Substitutions in a minibinder against bacterial nitrogen regulatory protein P-II

The target is nitrogen regulatory protein P-II.

Target sequence: MKKLEIIIKPEKLEDLKMILDECKANGIMITNIMGYGNQKGYKQVYRGAEYNVNLLPKVKVETVVDNPIAETIVTKVVNEINTGNYGDGKIFIYDLEDAVRIRTGERGTEAL

Starting binder: GAYIESPPTYLYNDEDLSEEEKKRRRERYKKFFKESQKLVDKYNKKLAKAKSDEEVRKLLEEFNEEYAKILEKYFGPEAAETWLEQYRKNQ

In silico complex, binder last:
Amino acid sequence: MKKLEIIIKPEKLEDLKMILDECKANGIMITNIMGYGNQKGYKQVYRGAEYNVNLLPKVKVETVVDNPIAETIVTKVVNEINTGNYGDGKIFIYDLEDAVRIRTGERGTEAL
Amino acid sequence: GAYIESPPTYLYNDEDLSEEEKKRRRERYKKFFKESQKLVDKYNKKLAKAKSDEEVRKLLEEFNEEYAKILEKYFGPEAAETWLEQYRKNQ
Repeated sequence: MKKLEIIIKPEKLEDLKMILDECKANGIMITNIMGYGNQKGYKQVYRGAEYNVNLLPKVKVETVVDNPIAETIVTKVVNEINTGNYGDGKIFIYDLEDAVRIRTGERGTEAL
Repeated sequence: GAYIESPPTYLYNDEDLSEEEKKRRRERYKKFFKESQKLVDKYNKKLAKAKSDEEVRKLLEEFNEEYAKILEKYFGPEAAETWLEQYRKNQ
């Protein structure tokens, strides 16, 4: 099974939710992220005349799914969320050894 | 640093949640996004006109204080406090 960590623009969150619902992904966690774009100017605090800092909100969505479902989600996100522009986002894919539902002790995909 | 994260502020499609609670959480996120995006757009316009590093620093401080108020409104005081702690660590 896979853990997917999907980082996208906030305006794409509803499209992503539709994909995840269609694929019956459960246990979805959403984290708000604030990026500071063009950070060259930001990281160089003493550059007097070059102010190119932009606030770039992102959303991090985490879910754990079976391998076939993970491939379906990745394919749909790449095809449907992609605008071809900078900052469209990234998907990090992790092999997950196991999952345990604390309430029941269920393991693996049954814990999802 | 390059970005700030809140703690996870929303879990949905958990099988322990009623369909009504799932719907409330979805609508809460929609309202949060809409309000926070207006704040982001406002401050990006101000940042584009900034003329000094000090002005940028002041605008980011103001933004993050206001953003934390929106986080508190939708996700409670702990979300706001965690956000401001992360912002201050990155100063």

All structures and binding outcomes below are computational predictions, and none has been measured.

(1) The variant reported here is I4V: predicted binding improves. In the binder's first strand, valine keeps isoleucine's backbone hydrogen bond to target M34 and its contact with target Y36. Both side chains are β-branched and suit a strand. Further along, binder L11 gains contacts with target K17 and I30 while binder Y12 leaves I30, but the contacts do not clearly explain the gain. I4V enters the working design.

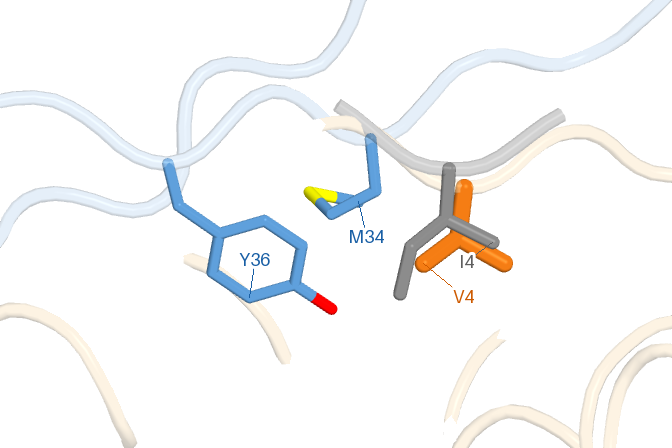
I4V beside target M34 and Y36, with the old side chain gray, the new one orange and target residues blue. These views use one predicted model apiece and draw its polar contacts as dashes; the discussion ignores those that don't recur across predictions.

(2) Under Y3L, K30R, Q37R and F75M, predicted affinity holds steady. Leucine in the first strand only grazes target I33, against which tyrosine rested, and arginine at position 30 gives up lysine's contact with target E14. Positions 37 and 75 were already marginal to the interface. The lost contacts appear dispensable in this combination, and the working design is unchanged.

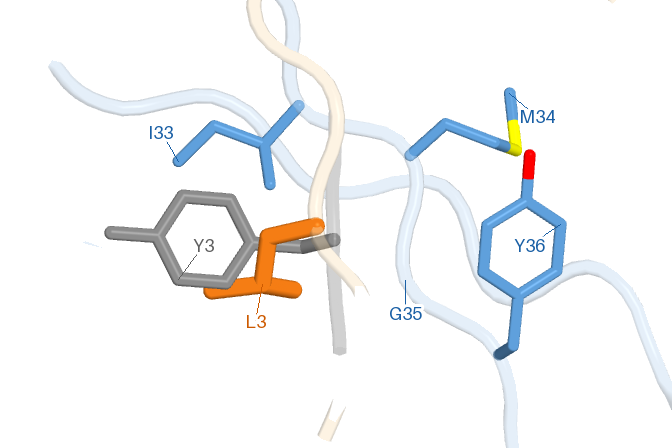
Y3L with target I33, M34, G35 and Y36.

(3) The binder with L11E, A48E and A50L is predicted to be comparable to the working design. In the second strand, glutamate turns leucine's contact with target K17 into a salt bridge, stays against target I30 and adds a backbone hydrogen bond to target I28. Binder L50, in a loop, meets target E50 and Y51, while binder E48 hardly reaches the target. The cost of stripping water from charged groups may offset the new pairing. None is kept.

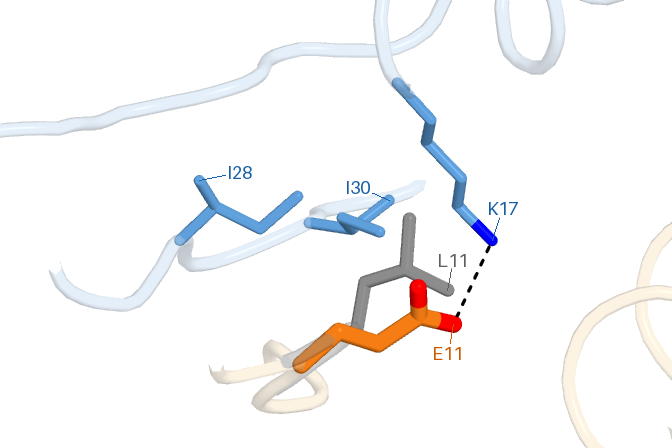
L11E with target K17, I28 and I30.

(4) Versus the working design, S6M is predicted to bind worse. Serine, in the loop between the binder's strands, hydrogen-bonds to target N32 through both backbone and side chain. Methionine loses these bonds and only brushes target T31 and N32. A small polar residue probably lets the chain lie close enough to pair with the target strand. Serine stays.

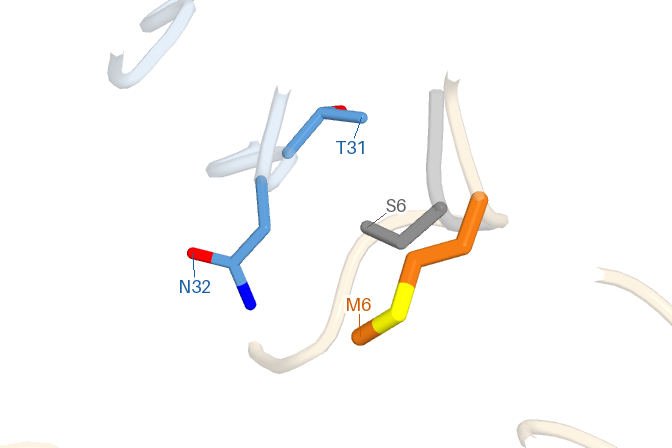
S6M with target T31 and N32.

(5) With L60S, predicted binding worsens sharply. Leucine on the second helix lies against the ring of target Y36, whereas the serine variant yields no reliable bound structure, so its contacts cannot be read. Losing hydrophobic bulk may weaken this patch, the helix's own packing, or both. Leucine is retained.

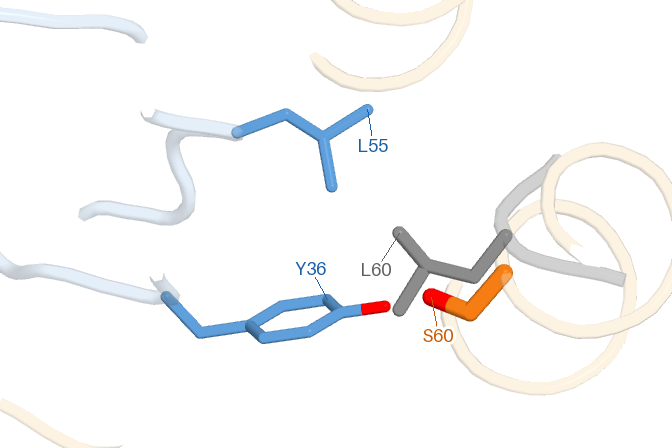
L60S with target Y36 and L55.

(6) Under V4P, Y29Q, K51R and Y87F, computed affinity is about level. Proline, lacking an amide hydrogen, loses the backbone bond to target M34 but still contacts target Y36. Glutamine on the first helix keeps tyrosine's hydrogen bond to target N32 and drops its contact with target L13. Positions 51 and 87 remain peripheral. A new backbone bond from binder Y10 to target I30 may compensate. The set is not adopted.

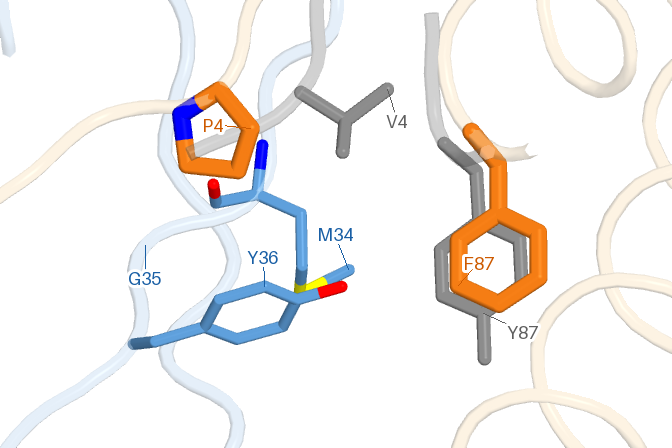
V4P and Y87F with target M34, G35 and Y36.

(7) The binder with E5D is a weaker predicted binder than the working design. Glutamate in the first strand lies along target T31 and I33 and forms a salt bridge with target K60. Aspartate has the same charge but is shorter by a methylene, and loses the bridge and close packing. Reach therefore seems to matter, and glutamate stays.

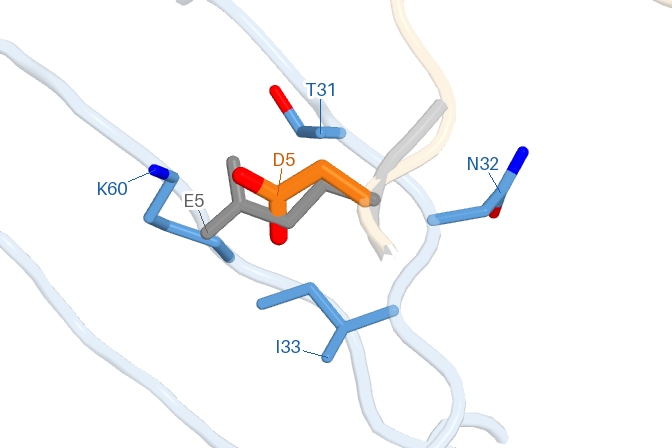
E5D with target T31, N32, I33 and K60.

(8) Versus the working design, the variant with L11Y, N64F and W83Q is predicted to bind better. Tyrosine at position 11 contacts target M29 in place of K17 and I30. On the second helix, phenylalanine trades asparagine's hydrogen bond to target Y36 for packing against target M34, Y36 and L55, a largely nonpolar patch suited to a ring. Glutamine on the third helix gives up tryptophan's contact with target M34. Binder A2, Y87 and N90 also engage target Y36. No substitution can be credited alone, and all three are carried forward.

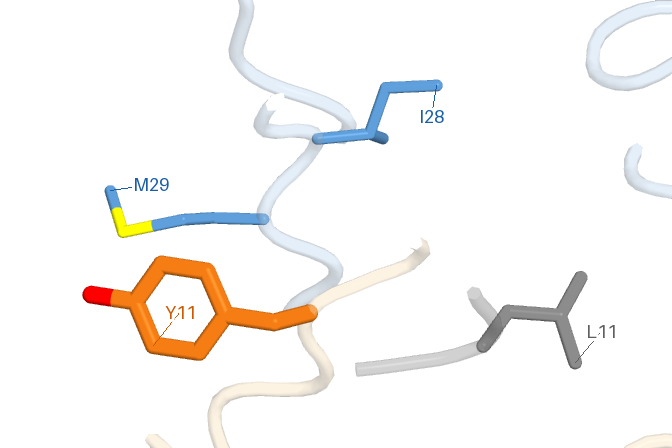
L11Y with target I28 and M29, the old binder overlaid on the new pose.

(9) For P7A, F33V, E54K and N90Q together, predicted binding improves. Valine on the first helix keeps phenylalanine's contact with target P10 but not those with target L13 and V59. Binder Y29 now lies against target P10 and hydrogen-bonds to its backbone, perhaps helped by the freed space. Glutamine at position 90 preserves the hydrogen bond to target Y36, and binder A7 and K54 make no lasting contact. The source of the gain is unresolved. All four join the working design.

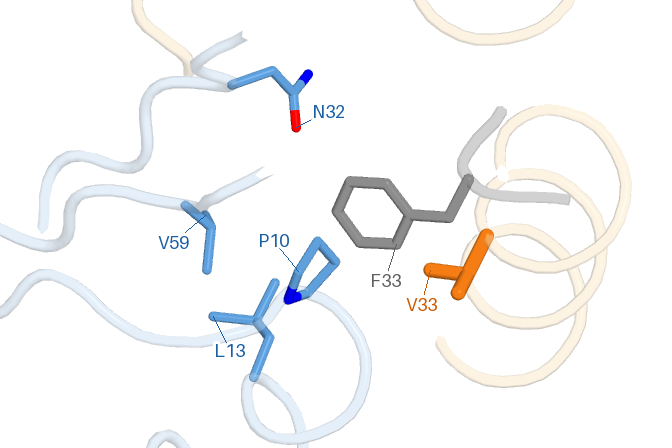
F33V with target P10, L13, N32 and V59.

(10) Under D14S, predicted affinity holds steady. Serine replaces a loop aspartate lying near the like-charged target D21, and hydrogen-bonds to target D21 and N26. This looks favorable locally, but binder T9 loses its backbone bond to target I30, which may cancel the benefit. Aspartate remains.

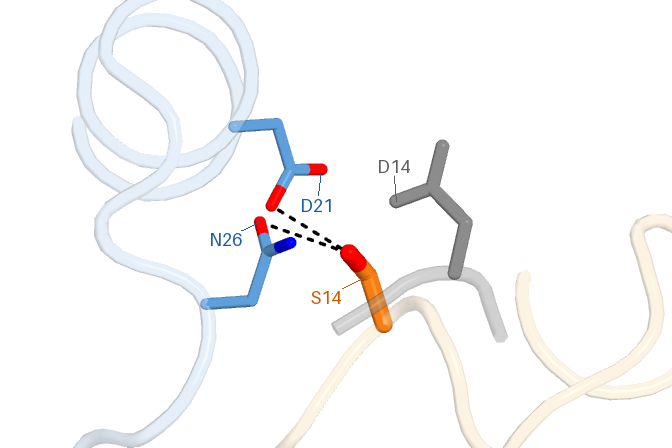
D14S with target D21 and N26.

(11) The binder with V40W is predicted to be far weaker than the working design. Valine on the first helix fits against target M34, L55 and P57. Tryptophan keeps M34 and P57 and reaches target P10, but loses L55, and contacts shift elsewhere along the helix. The large ring probably crowds a site sized for a small side chain. Valine is kept.

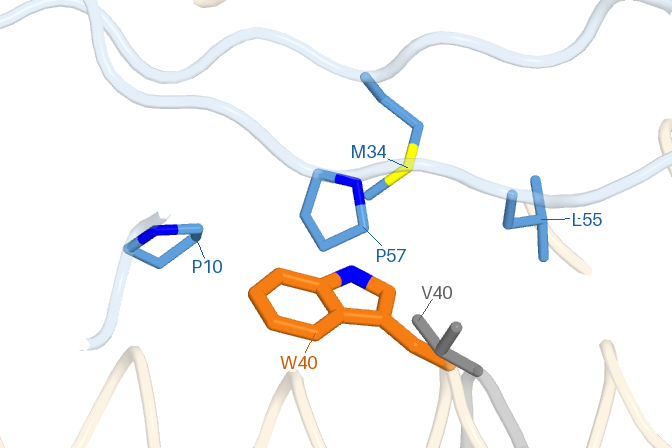
V40W with target P10, M34, L55 and P57.

(12) Versus the working design, D53S is predicted to bind about equally well. Aspartate on the second helix contacts target Y51 and makes a backbone hydrogen bond with it, while serine meets target Y42 instead. The Y51 contact thus appears replaceable. The working design stands.

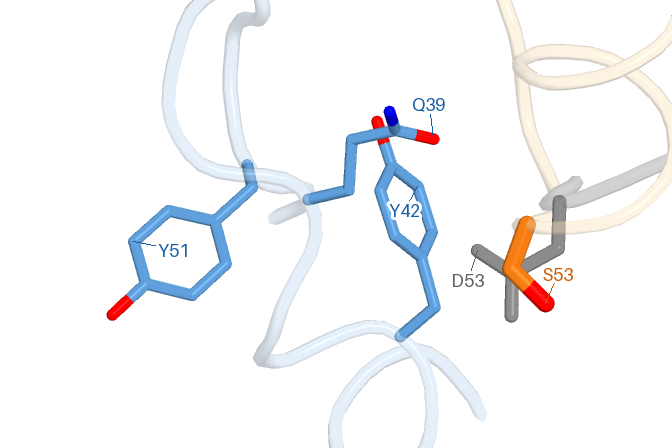
D53S with target Q39, Y42 and Y51.

(13) With T9L, predicted binding improves. Leucine in the second strand keeps threonine's backbone hydrogen bond to target I30 and adds packing against target I30, T31 and N32. Nearby, binder Y10 and Y12 gain hydrogen bonds to target K17 and D21, respectively. The longer nonpolar side chain plausibly covers the target strand better without disturbing the pairing. T9L is adopted.

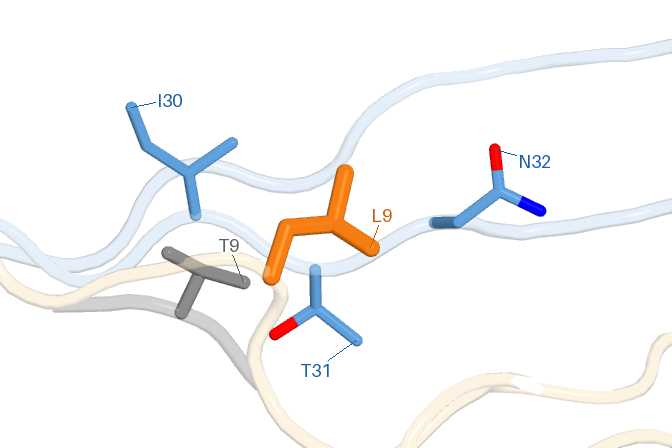
T9L with target I30, T31 and N32.

(14) Under D14M, L47A, F64P and Y87M, predicted affinity falls steeply. Methionine at position 14 contacts target D21 and I28 but loses the backbone bond to target N26. Binder A47 withdraws from target L55, and binder P64 abandons target M34 and Y36 and may distort its helix. Binder M87 moves from target Y36 to M34, while binder Q90 and Q91 lose their hydrogen bonds to Y36. Uncovering this patch is a likely cause, though no substitution is isolated. All are discarded.

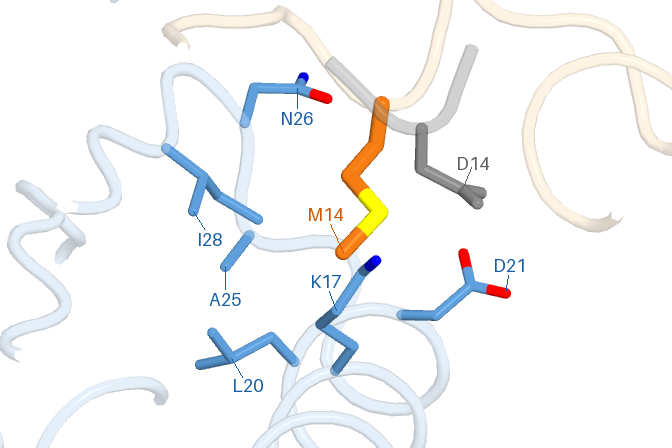
D14M with target K17, L20, D21, A25, N26 and I28.

(15) The binder with A2W, E5R, Y43R and F63I is predicted to be far weaker, and no dependable complex emerges. In the working design, binder A2 pairs with the backbone of target Y36, binder E5 bridges to target K60, binder F63 covers target M34 and L55, and binder Y43 is marginal. Arginine at position 5 could repel target K60, but the other changes may matter as much. None is retained.

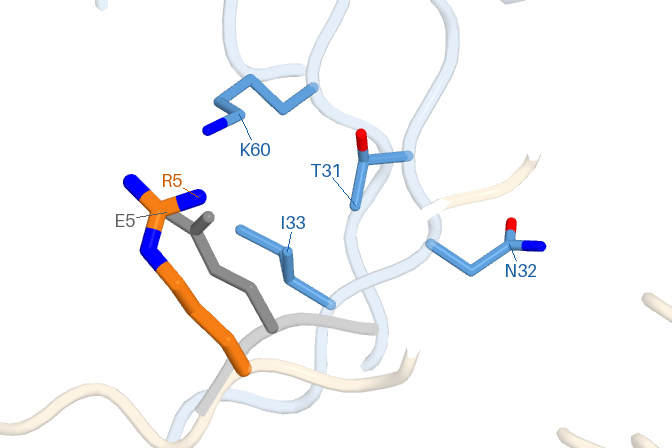
E5R with target T31, N32, I33 and K60.

(16) Versus the working design, the variant with N13D, R26N, A48K and Y87H is predicted to bind much worse. Binder D13 loses asparagine's hydrogen bond to the backbone of target G27. Binder N26, on the first helix, adds hydrogen bonds to target E14 and K17, and binder K48 stays clear of the target. Histidine replaces tyrosine's packing against target Y36 with a hydrogen bond. Binder L9 also slips off target I30, and binder R25 approaches the like-charged target K17. The new polar bonds apparently do not repay these changes, and the set is dropped.

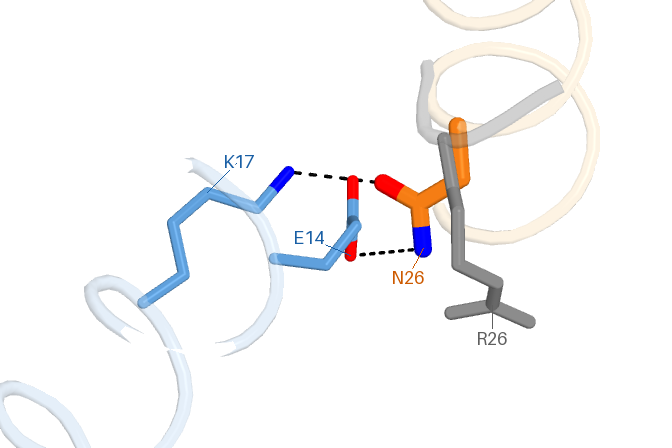
R26N with target E14 and K17.

(17) For E5Q, S6F and Y10M, predicted binding worsens greatly. Neutral glutamine loses the salt bridge to target K60, and phenylalanine loses the backbone bonds to target N32. Methionine gives up tyrosine's hydrogen bond to target K17 and backbone pairing with target I30, as binder L9 also separates from I30. Much of the strand pairing comes undone, consistent with variants 4 and 7, although individual shares are unknown. The working design is unchanged.

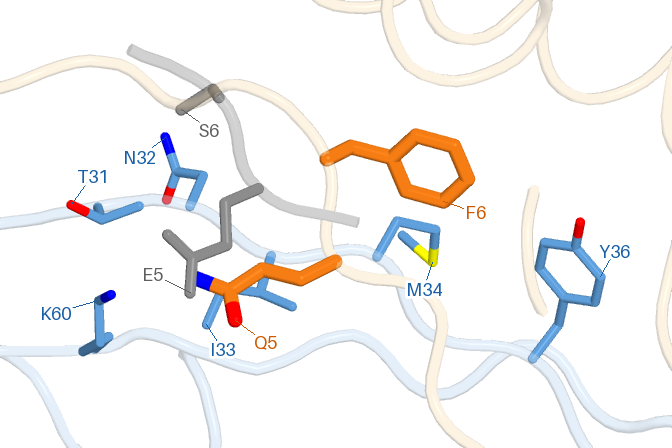
E5Q and S6F with target T31, N32, I33, M34, Y36 and K60.

(18) Under Y3W, N13D, D14P and E27K, predicted affinity holds steady. Tryptophan keeps tyrosine's contacts with target I33 and G35 and extends to target M34 and K58. Binder D13 and P14 exchange hydrogen bonds for contacts with target N26 and I28, respectively, and position 27 remains off the interface. N13D is tolerated here, so it is unlikely to explain variant 16 alone. These substitutions are not kept.

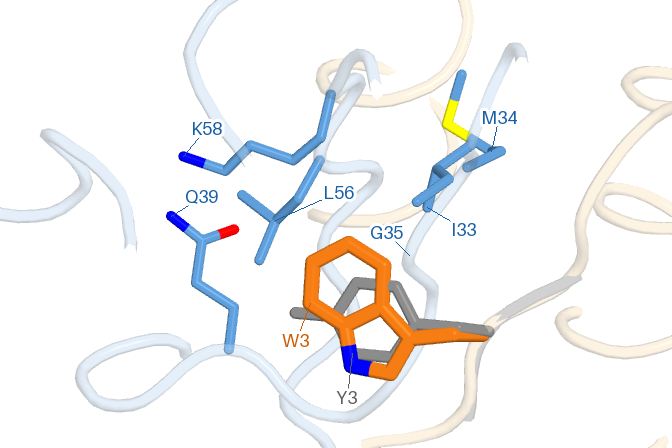
Y3W with target I33, M34, G35, Q39, L56 and K58.

The best design is variant 13, which carries I4V, P7A, T9L, L11Y, F33V, E54K, N64F, W83Q and N90Q. It is predicted to bind far better than the starting binder, with a confidently modelled interface.

Final binder: GAYVESAPLYYYNDEDLSEEEKKRRRERYKKFVKESQKLVDKYNKKLAKAKSDKEVRKLLEEFFEEYAKILEKYFGPEAAETQLEQYRKQQ

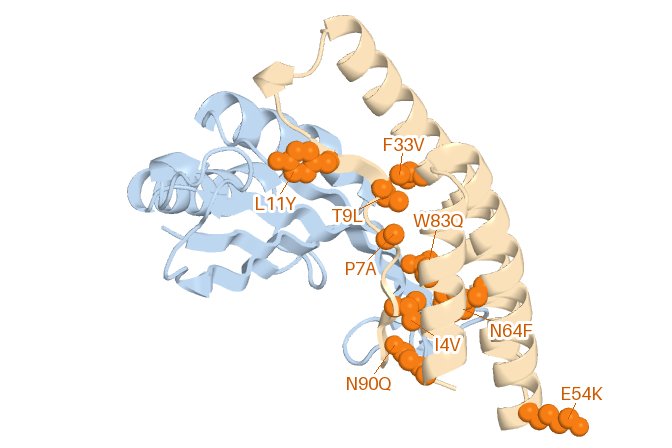
The final complex, with the target pale blue, the binder pale orange and side chains that differ from the start as orange spheres.

The predictions favor a binder whose positions 2–12 pair, backbone to backbone, with target G27–Y36. Along this stretch they favor valine at 4, glutamate at 5 to reach target K60, a small polar serine at 6 beside target N32, and leucine at 9 over target I30–N32. On the helices, they favor nonpolar cover for target M34, Y36, L55 and P57: a compact valine at 40, leucine at 60 and, on evidence from combined substitutions only, phenylalanine at 63 and 64. Positions 3, 11 and 53 appear more permissive. The changes to avoid are shortening the acid at 5, adding bulk at 6 or 40, and putting a small polar residue at 60. Removing the charge at 5 and placing proline at 64 are also suspect, while extra hydrogen bonds or salt bridges do not reliably raise predicted affinity.